Biochemist: How does a nanobody grip a surface that mixes acidic side chains, which are costly to pull out of water, with small hydrophobic patches? That is the problem posed by this site on a protein-tyrosine-phosphatase from Puniceispirillum.

The target sequence is: MSIDKPFWNRLDIASLDGADKTGNLGAVLLASCPGLRAHSTATDSDIKDDVERLAAAGADFVLSLIEADDRTRLGVTALDDMIAAVGLENASFPIRDHGVPPKEQTTELEQLLDGVEARIRNGKTIVIHCQAGLGRTGMIAGILLRRFGIDGETAIKTIRQIRLGSIETSAQEDFVKGWG

The starting nanobody is: QVQLQESGGGLVAAGGSLRLSCAASGNDFSSYTMGWYRQAPGKERELVASISTGGYTYYADSVKGRFTISRDNAKNTVYLAMASLKPEDTAVYYCAARTSRLKVKRVSSGGRKTYWGQGTQVTVSS

In silico complex, binder last:
Amino acid sequence: MSIDKPFWNRLDIASLDGADKTGNLGAVLLASCPGLRAHSTATDSDIKDDVERLAAAGADFVLSLIEADDRTRLGVTALDDMIAAVGLENASFPIRDHGVPPKEQTTELEQLLDGVEARIRNGKTIVIHCQAGLGRTGMIAGILLRRFGIDGETAIKTIRQIRLGSIETSAQEDFVKGWG
Amino acid sequence: QVQLQESGGGLVAAGGSLRLSCAASGNDFSSYTMGWYRQAPGKERELVASISTGGYTYYADSVKGRFTISRDNAKNTVYLAMASLKPEDTAVYYCAARTSRLKVKRVSSGGRKTYWGQGTQVTVSS
């Protein structure tokens, strides 16, 4: 383990009261965008280091929630290449910063979450990240907990206890509570 | 789709060198992340080295500093230069091609499609 603190927090669904524990449950890592540092855009070296740290932590799949414009602004256009190079799977589901997915994307999001849930039930560790790993990341993690049988209020509370500041807007809260 | 054929394996003494080649036929070689995996008897197949479409390389800790991956998109070929070989490098080496990102629909239908070569044996004698 690096002496640097992890840029992620671990959510173990298997440890949650009331969760549907069918399968051999893997974990979810709630993370900021790999490569980010406090006062500069990301460098390829920083992205590579952080992606390798996720792999070393046992990650199997990375779900990126940042938009294409975010990738350019943050300096992380090489992120997908580096995730692929370390042998991890990844997918992108862009969500506007501080926003929620538009209603026309509901079917696509459900299909995505079917595959994420199946991986978790098969012992895989899933990384979910946006920029800070709080708003968009917390919202999607909350919806994932709903799919495991945890009600919306409890899901929000759980995510915020694991990663302080998660689910940043009332619209994001409402999206988690009203999912279904 | 892509078909992959490895070559360059064989028997070599410890401390020696080999260069593996993997020739690809089919479309879009430059759009694949290319990798070398190995499988020793009784062990799971493991990623040894990879090179992305943008040229970023990854190496397993056990081979860092000794192995070098490279690609030639004009020749549709990926290479693994192996130096300072050890008996524990003995394995069947497989070339692999993977797309860099799954489309959302593929996430639910079983994940990334990997194309494999048939493998080439590397044996390092003590």

Structural biologist: Every structure and binding effect here comes from computational prediction, not measurement. Residues are numbered sequentially along each chain, without an antibody scheme. Edits are always in the binder, and each round is compared with the working design, the best so far.

Biochemist: We begin with asparagine in place of both Ser52 and Arg101, and alanine in place of Val104. Ser52 rests on target Asp81, Arg101 forms a salt bridge with target Asp80, and Val104 lies against target Glu108 and Leu112. Is the predicted binder better, worse or equivalent?

Structural biologist: Worse, so the starting design stays. The nanobody docks differently: Asn52 bonds to the backbone of target Glu168, Asn101 has no steady partner, and Ala104 grazes target Ala38. No single edit can be blamed.

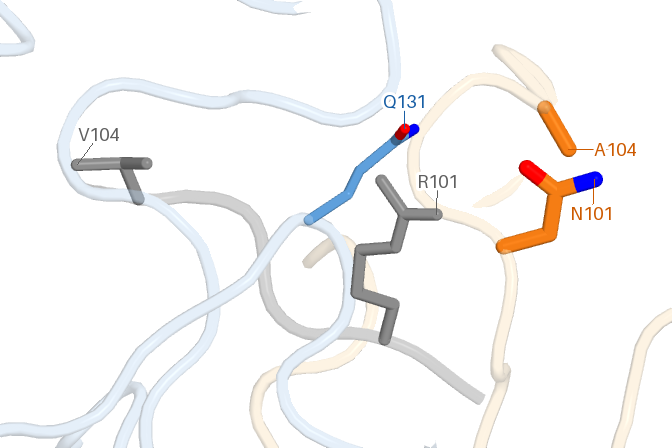
Asparagine in place of Arg101 and alanine in place of Val104 near target Gln131, with the old binder laid onto the new pose (old side chains gray, new ones orange, target residues blue). These views use one predicted model apiece and draw its polar contacts as dashes; the text goes by what most predictions agree on, which may be fewer bonds.

Biochemist: Does asparagine in place of Val104 alone, against target Glu108 and Leu112, improve predicted recognition?

Structural biologist: No, it worsens greatly, and we drop it. No reliable pose emerges. Asparagine is similar in size but polar, so this patch probably needs a hydrocarbon surface.

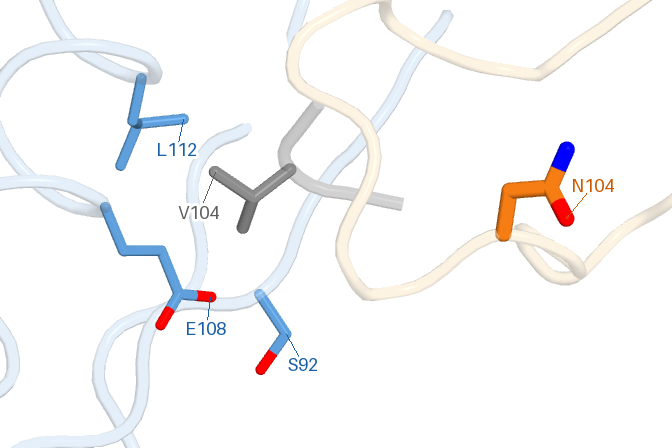
Asparagine in place of Val104, laid onto the earlier pose beside target Ser92, Glu108 and Leu112.

Biochemist: Gly110, in CDR3, just brushes target Arg119. Does aspartate in its place raise, lower or preserve predicted binding?

Structural biologist: It roughly preserves it, and glycine stays. Despite the opposite charges, Asp110 makes no lasting contact, perhaps because it remains out in water.

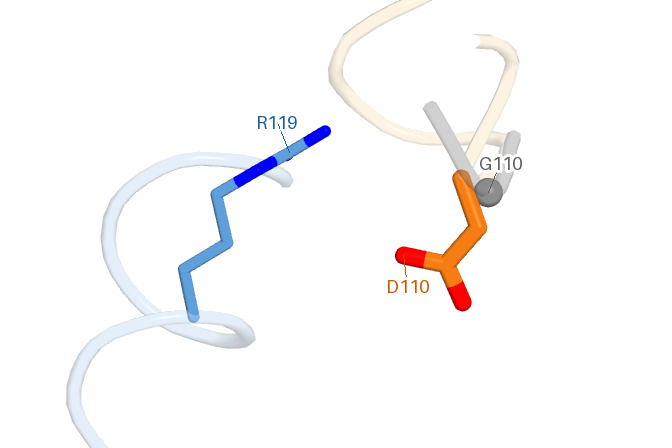
Aspartate in place of Gly110, with target Arg119.

Biochemist: Take aspartate in place of Tyr58 and glycine in place of Ser108. The tyrosine lies across target Glu52, Ala85 and Val86; the serine skims target Gln111, Asp114 and Gly115. Keep or toss?

Structural biologist: Toss; predicted binding falls sharply, and the docking becomes uncertain. Trading an aromatic ring for a negative charge beside target Glu52 is a plausible cause, though glycine might also loosen CDR3.

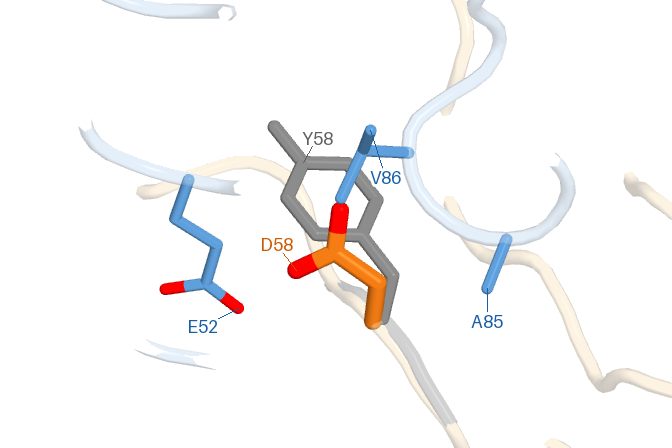
Aspartate in place of Tyr58, laid onto the earlier pose with target Glu52, Ala85 and Val86.

Biochemist: Val107 nestles against target Phe61, Leu112 and Gly115, and its backbone bonds to target Arg119. What happens with asparagine in its place?

Structural biologist: Predicted binding deteriorates badly, with no dependable pose, so valine stays. An amide buried there would presumably give up water without finding replacement hydrogen bonds.

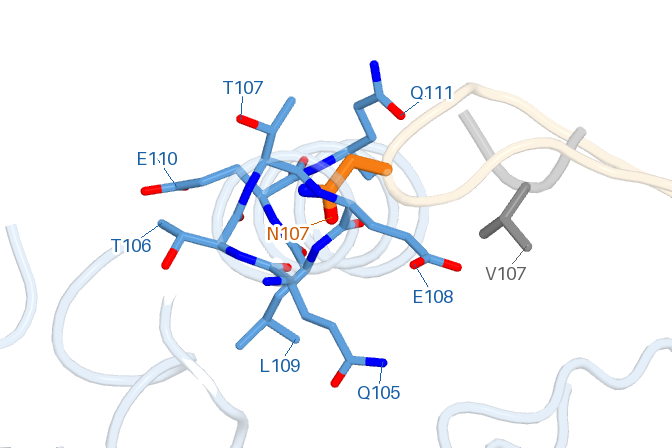
Asparagine in place of Val107, laid onto the earlier pose, with target residues Gln105 through Gln111.

Biochemist: Ser50, in CDR2, touches target Ala85 and hydrogen-bonds to its backbone. What is predicted for alanine in its place?

Structural biologist: Decline, and a steep one, so we keep serine. The complex no longer settles convincingly. Only a hydroxyl is removed, which suggests that its hydrogen bond helps position the binder.

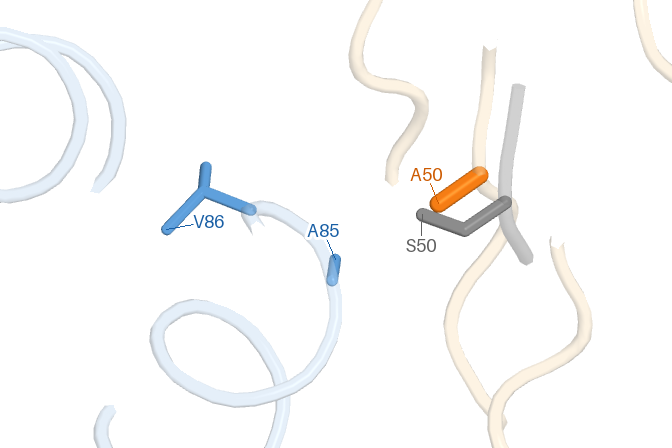
Alanine in place of Ser50, with target Ala85 and Val86.

Biochemist: Consider glutamine in place of Arg106, which has no steady target contact. Better, worse or equivalent?

Structural biologist: A better binder, as predicted, and it becomes the working design. Gln106 brushes target Arg119, while binder Val104 gains contact with target Gln111. Removing a positive charge near that arginine may ease repulsion, but such light contacts leave the reason uncertain.

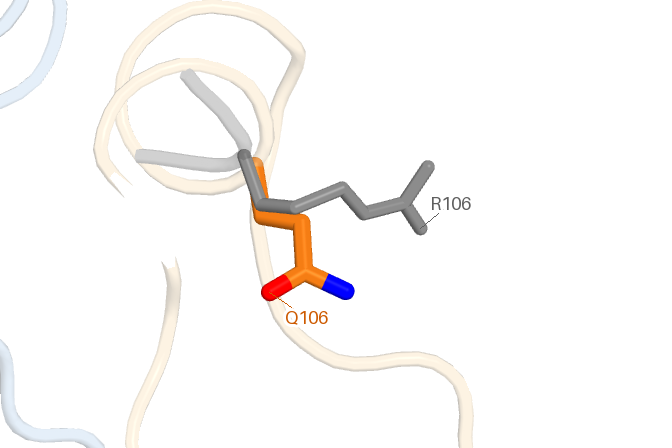
Glutamine in place of Arg106, with no target residue close enough to be drawn.

Biochemist: Now valine in place of Thr33, glutamine in place of Arg101, and alanine in place of Ser108. Thr33 touches target Ala84, and Ser108 target Gln111. Arg101 pairs with target Asp80 and lies along the Asn90 to Ser92 strand, but sits close to target Arg71. Does recognition improve?

Structural biologist: Yes, in the prediction, and all three carry forward. Val33 touches target Ala84 and Ala85, Ala108 still meets target Gln111, and Gln101 hydrogen-bonds to target Asp80 and Ser92. Binder Ser52 and Thr53 gain bonds to target Asp81, though Tyr56 and Tyr58 lose some packing. Glutamine may satisfy Asp80 without repelling Arg71, but the credit belongs to the set.

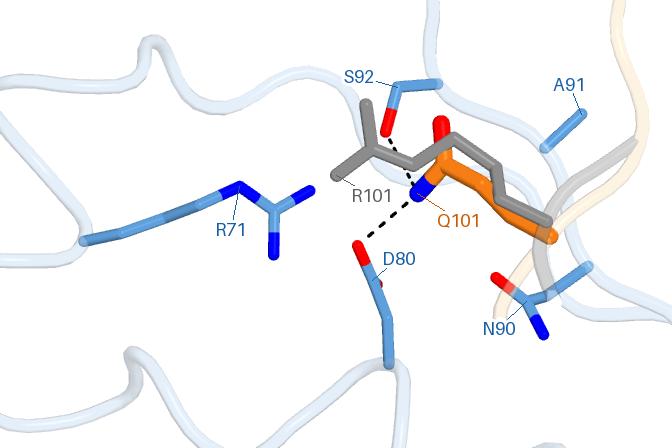
Glutamine in place of Arg101, with target Arg71, Asp80, Asn90, Ala91 and Ser92.

Biochemist: Does tyrosine in place of Gln101, with its bonds to target Asp80 and Ser92, raise, lower or preserve predicted binding?

Structural biologist: It about preserves it, and glutamine stays. Tyr101 leans on target Asn90 without either bond, and binder Arg112 loses a salt bridge to target Glu89. Those bonds appear dispensable, or the ring compensates.

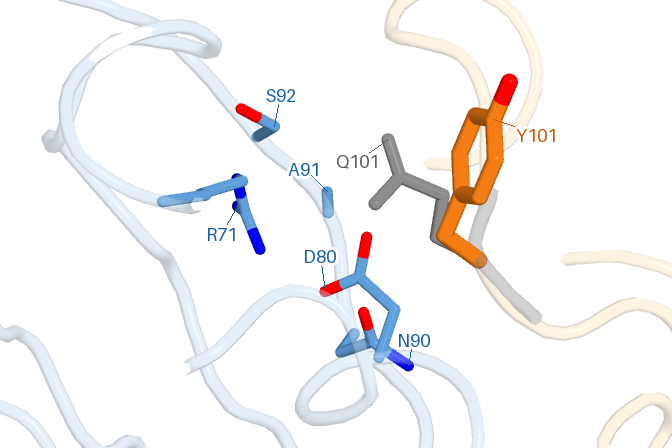
Tyrosine in place of Gln101, with target Arg71, Asp80, Asn90, Ala91 and Ser92.

Biochemist: Try isoleucine in place of Thr53, proline in place of Thr99, and phenylalanine in place of Leu102. Thr53 bonds to target Asp81 through side chain and backbone, and Thr99 grazes target Ala84. Leu102 rests on target Glu89 and pairs backbones with target Asn90. Keep or toss?

Structural biologist: Either; predicted binding hardly moves, so the working design stands. Ile53 retains only the backbone bond, Pro99 and Phe102 repeat the old contacts, and a few others disappear. Backbone bonds can survive a change of side chain, which may explain the tolerance, though opposing effects could also cancel.

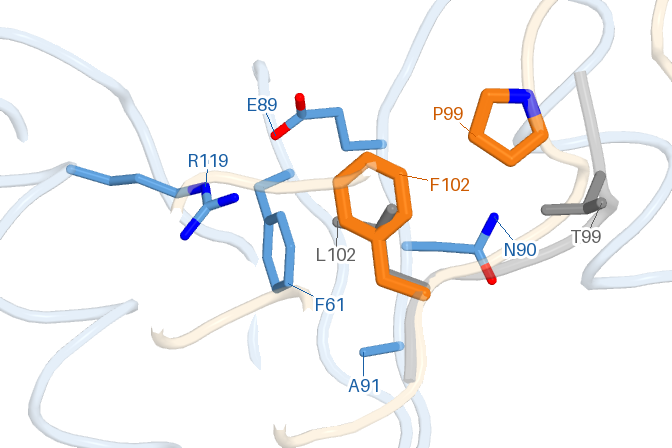
Phenylalanine in place of Leu102 and proline in place of Thr99, with target Phe61, Glu89, Asn90, Ala91 and Arg119.

Biochemist: What happens with alanine in place of Gly54, whose backbone bonds to target Asp81?

Structural biologist: Binding probably stays level in the prediction, and we retain glycine. Ala54 makes the same bond, so a methyl group seems to fit without contributing.

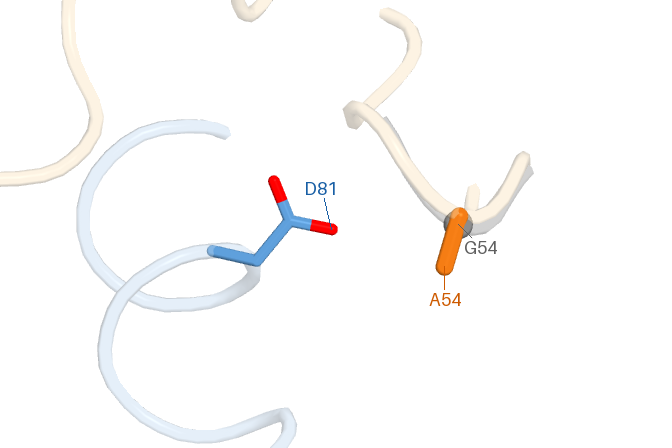
Alanine in place of Gly54, with target Asp81.

Biochemist: Next come glutamine in place of Thr53, leucine in place of Gln106, and isoleucine in place of Gly111. Thr53 holds target Asp81, Gln106 skims target Arg119, and Gly111 has no steady partner. A verdict on the predicted effect?

Structural biologist: Decline. We keep none. Gln53 loses both bonds to target Asp81, neither new hydrophobic residue finds a partner, and binder Ser100 and Val104 shed contacts. The weakened hold on Asp81 may matter, but it is not isolated.

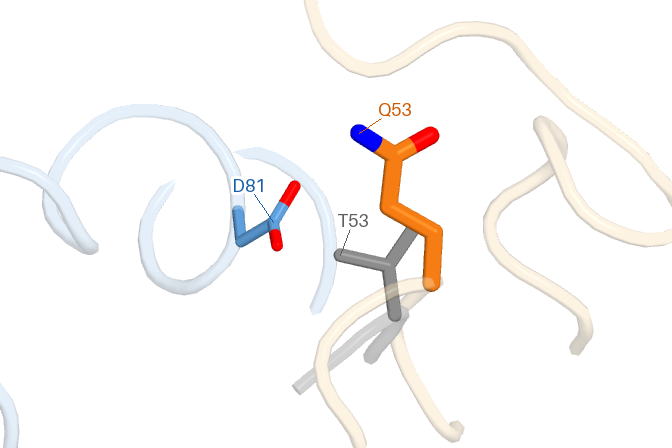
Glutamine in place of Thr53, with target Asp81.

Biochemist: Evaluate asparagine in place of Ser50, which bonds to the backbone of target Ala85, together with isoleucine in place of Thr53, at target Asp81.

Structural biologist: The predicted binder is better, and both edits join the working design. Asn50 maintains the bond to Ala85, consistent with a need for a donor there, and Ile53 keeps its backbone bond to Asp81. Binder Ser52 gains packing on target Ala85, and Tyr56 on target Asp81, while a few contacts elsewhere lapse. CDR2 may sit more snugly, but neither edit appears alone.

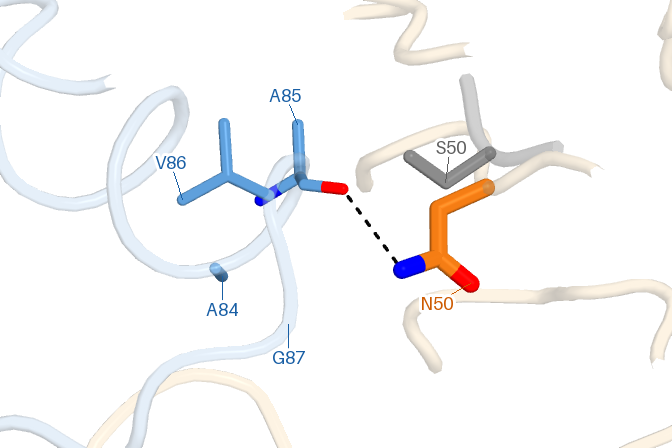
Asparagine in place of Ser50, with target Ala84, Ala85, Val86 and Gly87.

Biochemist: Val104 now touches target Glu108, Gln111 and Leu112. Does isoleucine in its place improve predicted recognition?

Structural biologist: No; it is essentially unaffected, and valine stays. Ile104 meets the same residues. Given the asparagine result, hydrophobic character seems to matter more than an extra carbon.

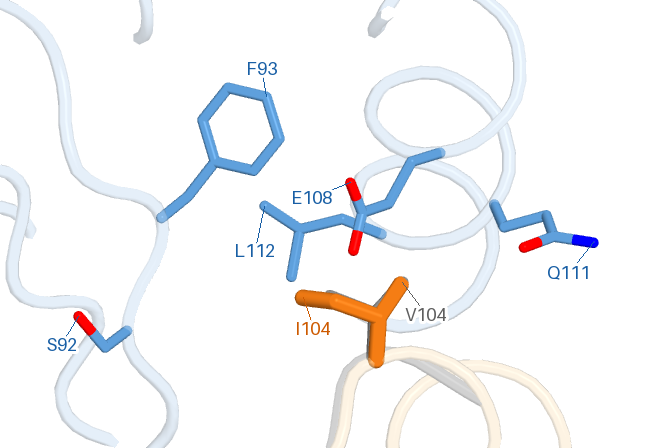
Isoleucine in place of Val104, with target Ser92, Phe93, Glu108, Gln111 and Leu112.

Biochemist: Ser52 hydrogen-bonds to target Asp81 and touches target Ala85. Does valine in its place raise, lower or preserve predicted binding?

Structural biologist: It lowers it, so serine stays. Val52 lies against target Asp81, Ala84 and Ala85, but cannot make the hydroxyl's bond, and binder Ile53 and Gly54 lose their backbone bonds to Asp81 too. The small serine probably lets the whole turn close around that carboxylate.

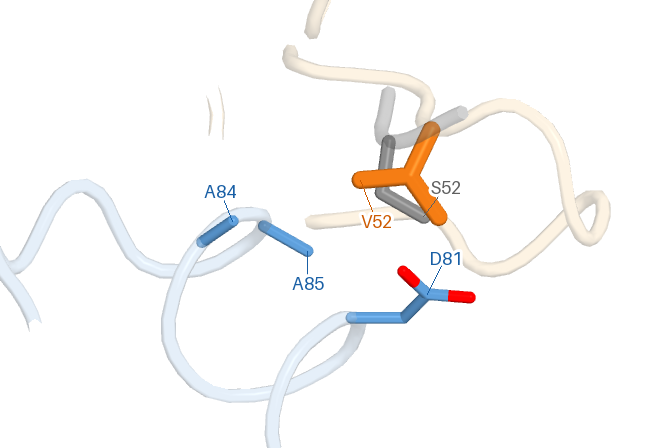
Valine in place of Ser52, with target Asp81, Ala84 and Ala85.

Biochemist: Take tyrosine in place of Asn50, isoleucine in place of Ser100, and threonine in place of Arg112. Asn50 bonds to target Ala85, Ser100 skims target Asp80, Asp81, Ala84 and Asn90, and Arg112 bonds along target Gly87 to Glu89. Keep or toss?

Structural biologist: Toss; predicted binding is far worse, with no trustworthy pose. Tyrosine may be too bulky against the target helix, although crowding by Ile100 or losing Arg112's bonds could also be responsible.

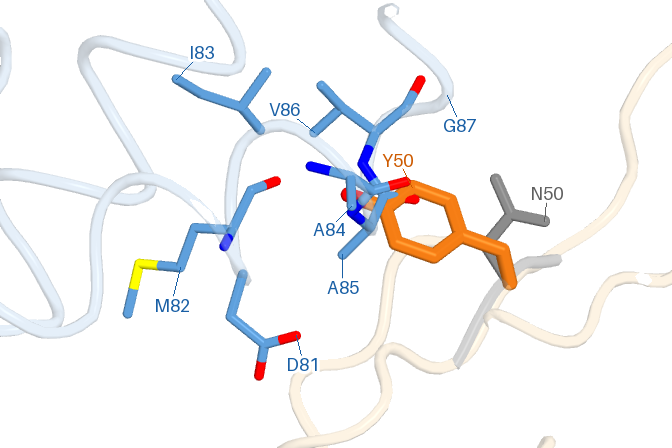
Tyrosine in place of Asn50, laid onto the earlier pose, with target residues Asp81 through Gly87.

Biochemist: What happens with proline alone in place of Thr99, which currently has no steady target contact?

Structural biologist: Predicted binding improves, and we adopt it. Pro99 has no steady contact either, but binder Ser100 gains a backbone bond to target Asn90, while binder Arg112 loses one to target Glu89. Proline restricts the backbone and may hold CDR3 in a suitable shape. Its earlier appearance, with other edits and before Asn50, brought no gain, so context probably matters.

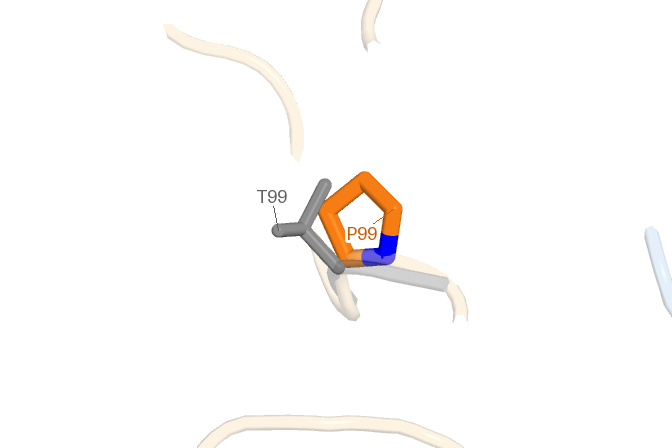
Proline in place of Thr99, with no target residue close enough to be drawn.

Biochemist: Which design is best overall?

Structural biologist: That one, with a confidently modelled interface and far better predicted binding than the start. It carries Val33, Asn50, Ile53, Pro99, Gln101, Gln106 and Ala108.

Its sequence is: QVQLQESGGGLVAAGGSLRLSCAASGNDFSSYVMGWYRQAPGKERELVANISIGGYTYYADSVKGRFTISRDNAKNTVYLAMASLKPEDTAVYYCAARPSQLKVKQVASGGRKTYWGQGTQVTVSS

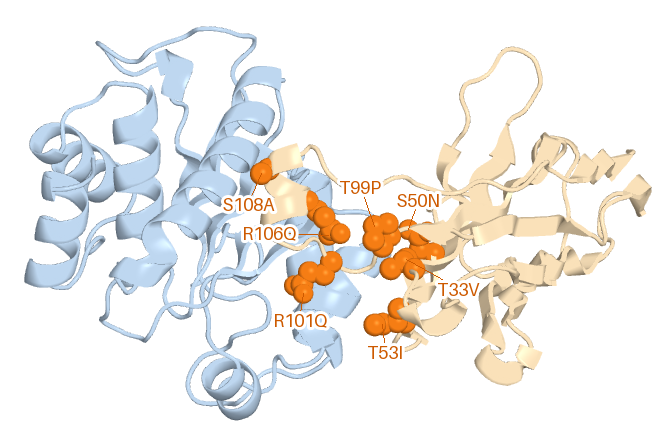
The whole final complex, with the target pale blue, the binder pale orange, and side chains that differ from the start as orange spheres.

Biochemist: So what does this target want from a binder?

Structural biologist: In CDR2, the predictions favor a compact hydrogen-bond donor at position 50, serine or asparagine, facing the backbone of target Ala85. They favor serine at 52, which joins the backbones of 53 and 54 around target Asp81. Binder Tyr56 and Tyr58 cover neighboring surface, though neither is tested alone.

In CDR3, they favor backbone pairing from 100 and 102 to target Asn90, with proline at 99. Around target Leu112, they favor hydrophobic side chains: valine or isoleucine at 104, and valine at 107. Neutral glutamine suits 106 and, with less certainty, 101, both near target arginines.

They argue against asparagine at 104 or 107 and against replacing the donors at 50 or 52 with hydrocarbon. More tentatively, avoid a bulky ring at 50 or an acid at 58.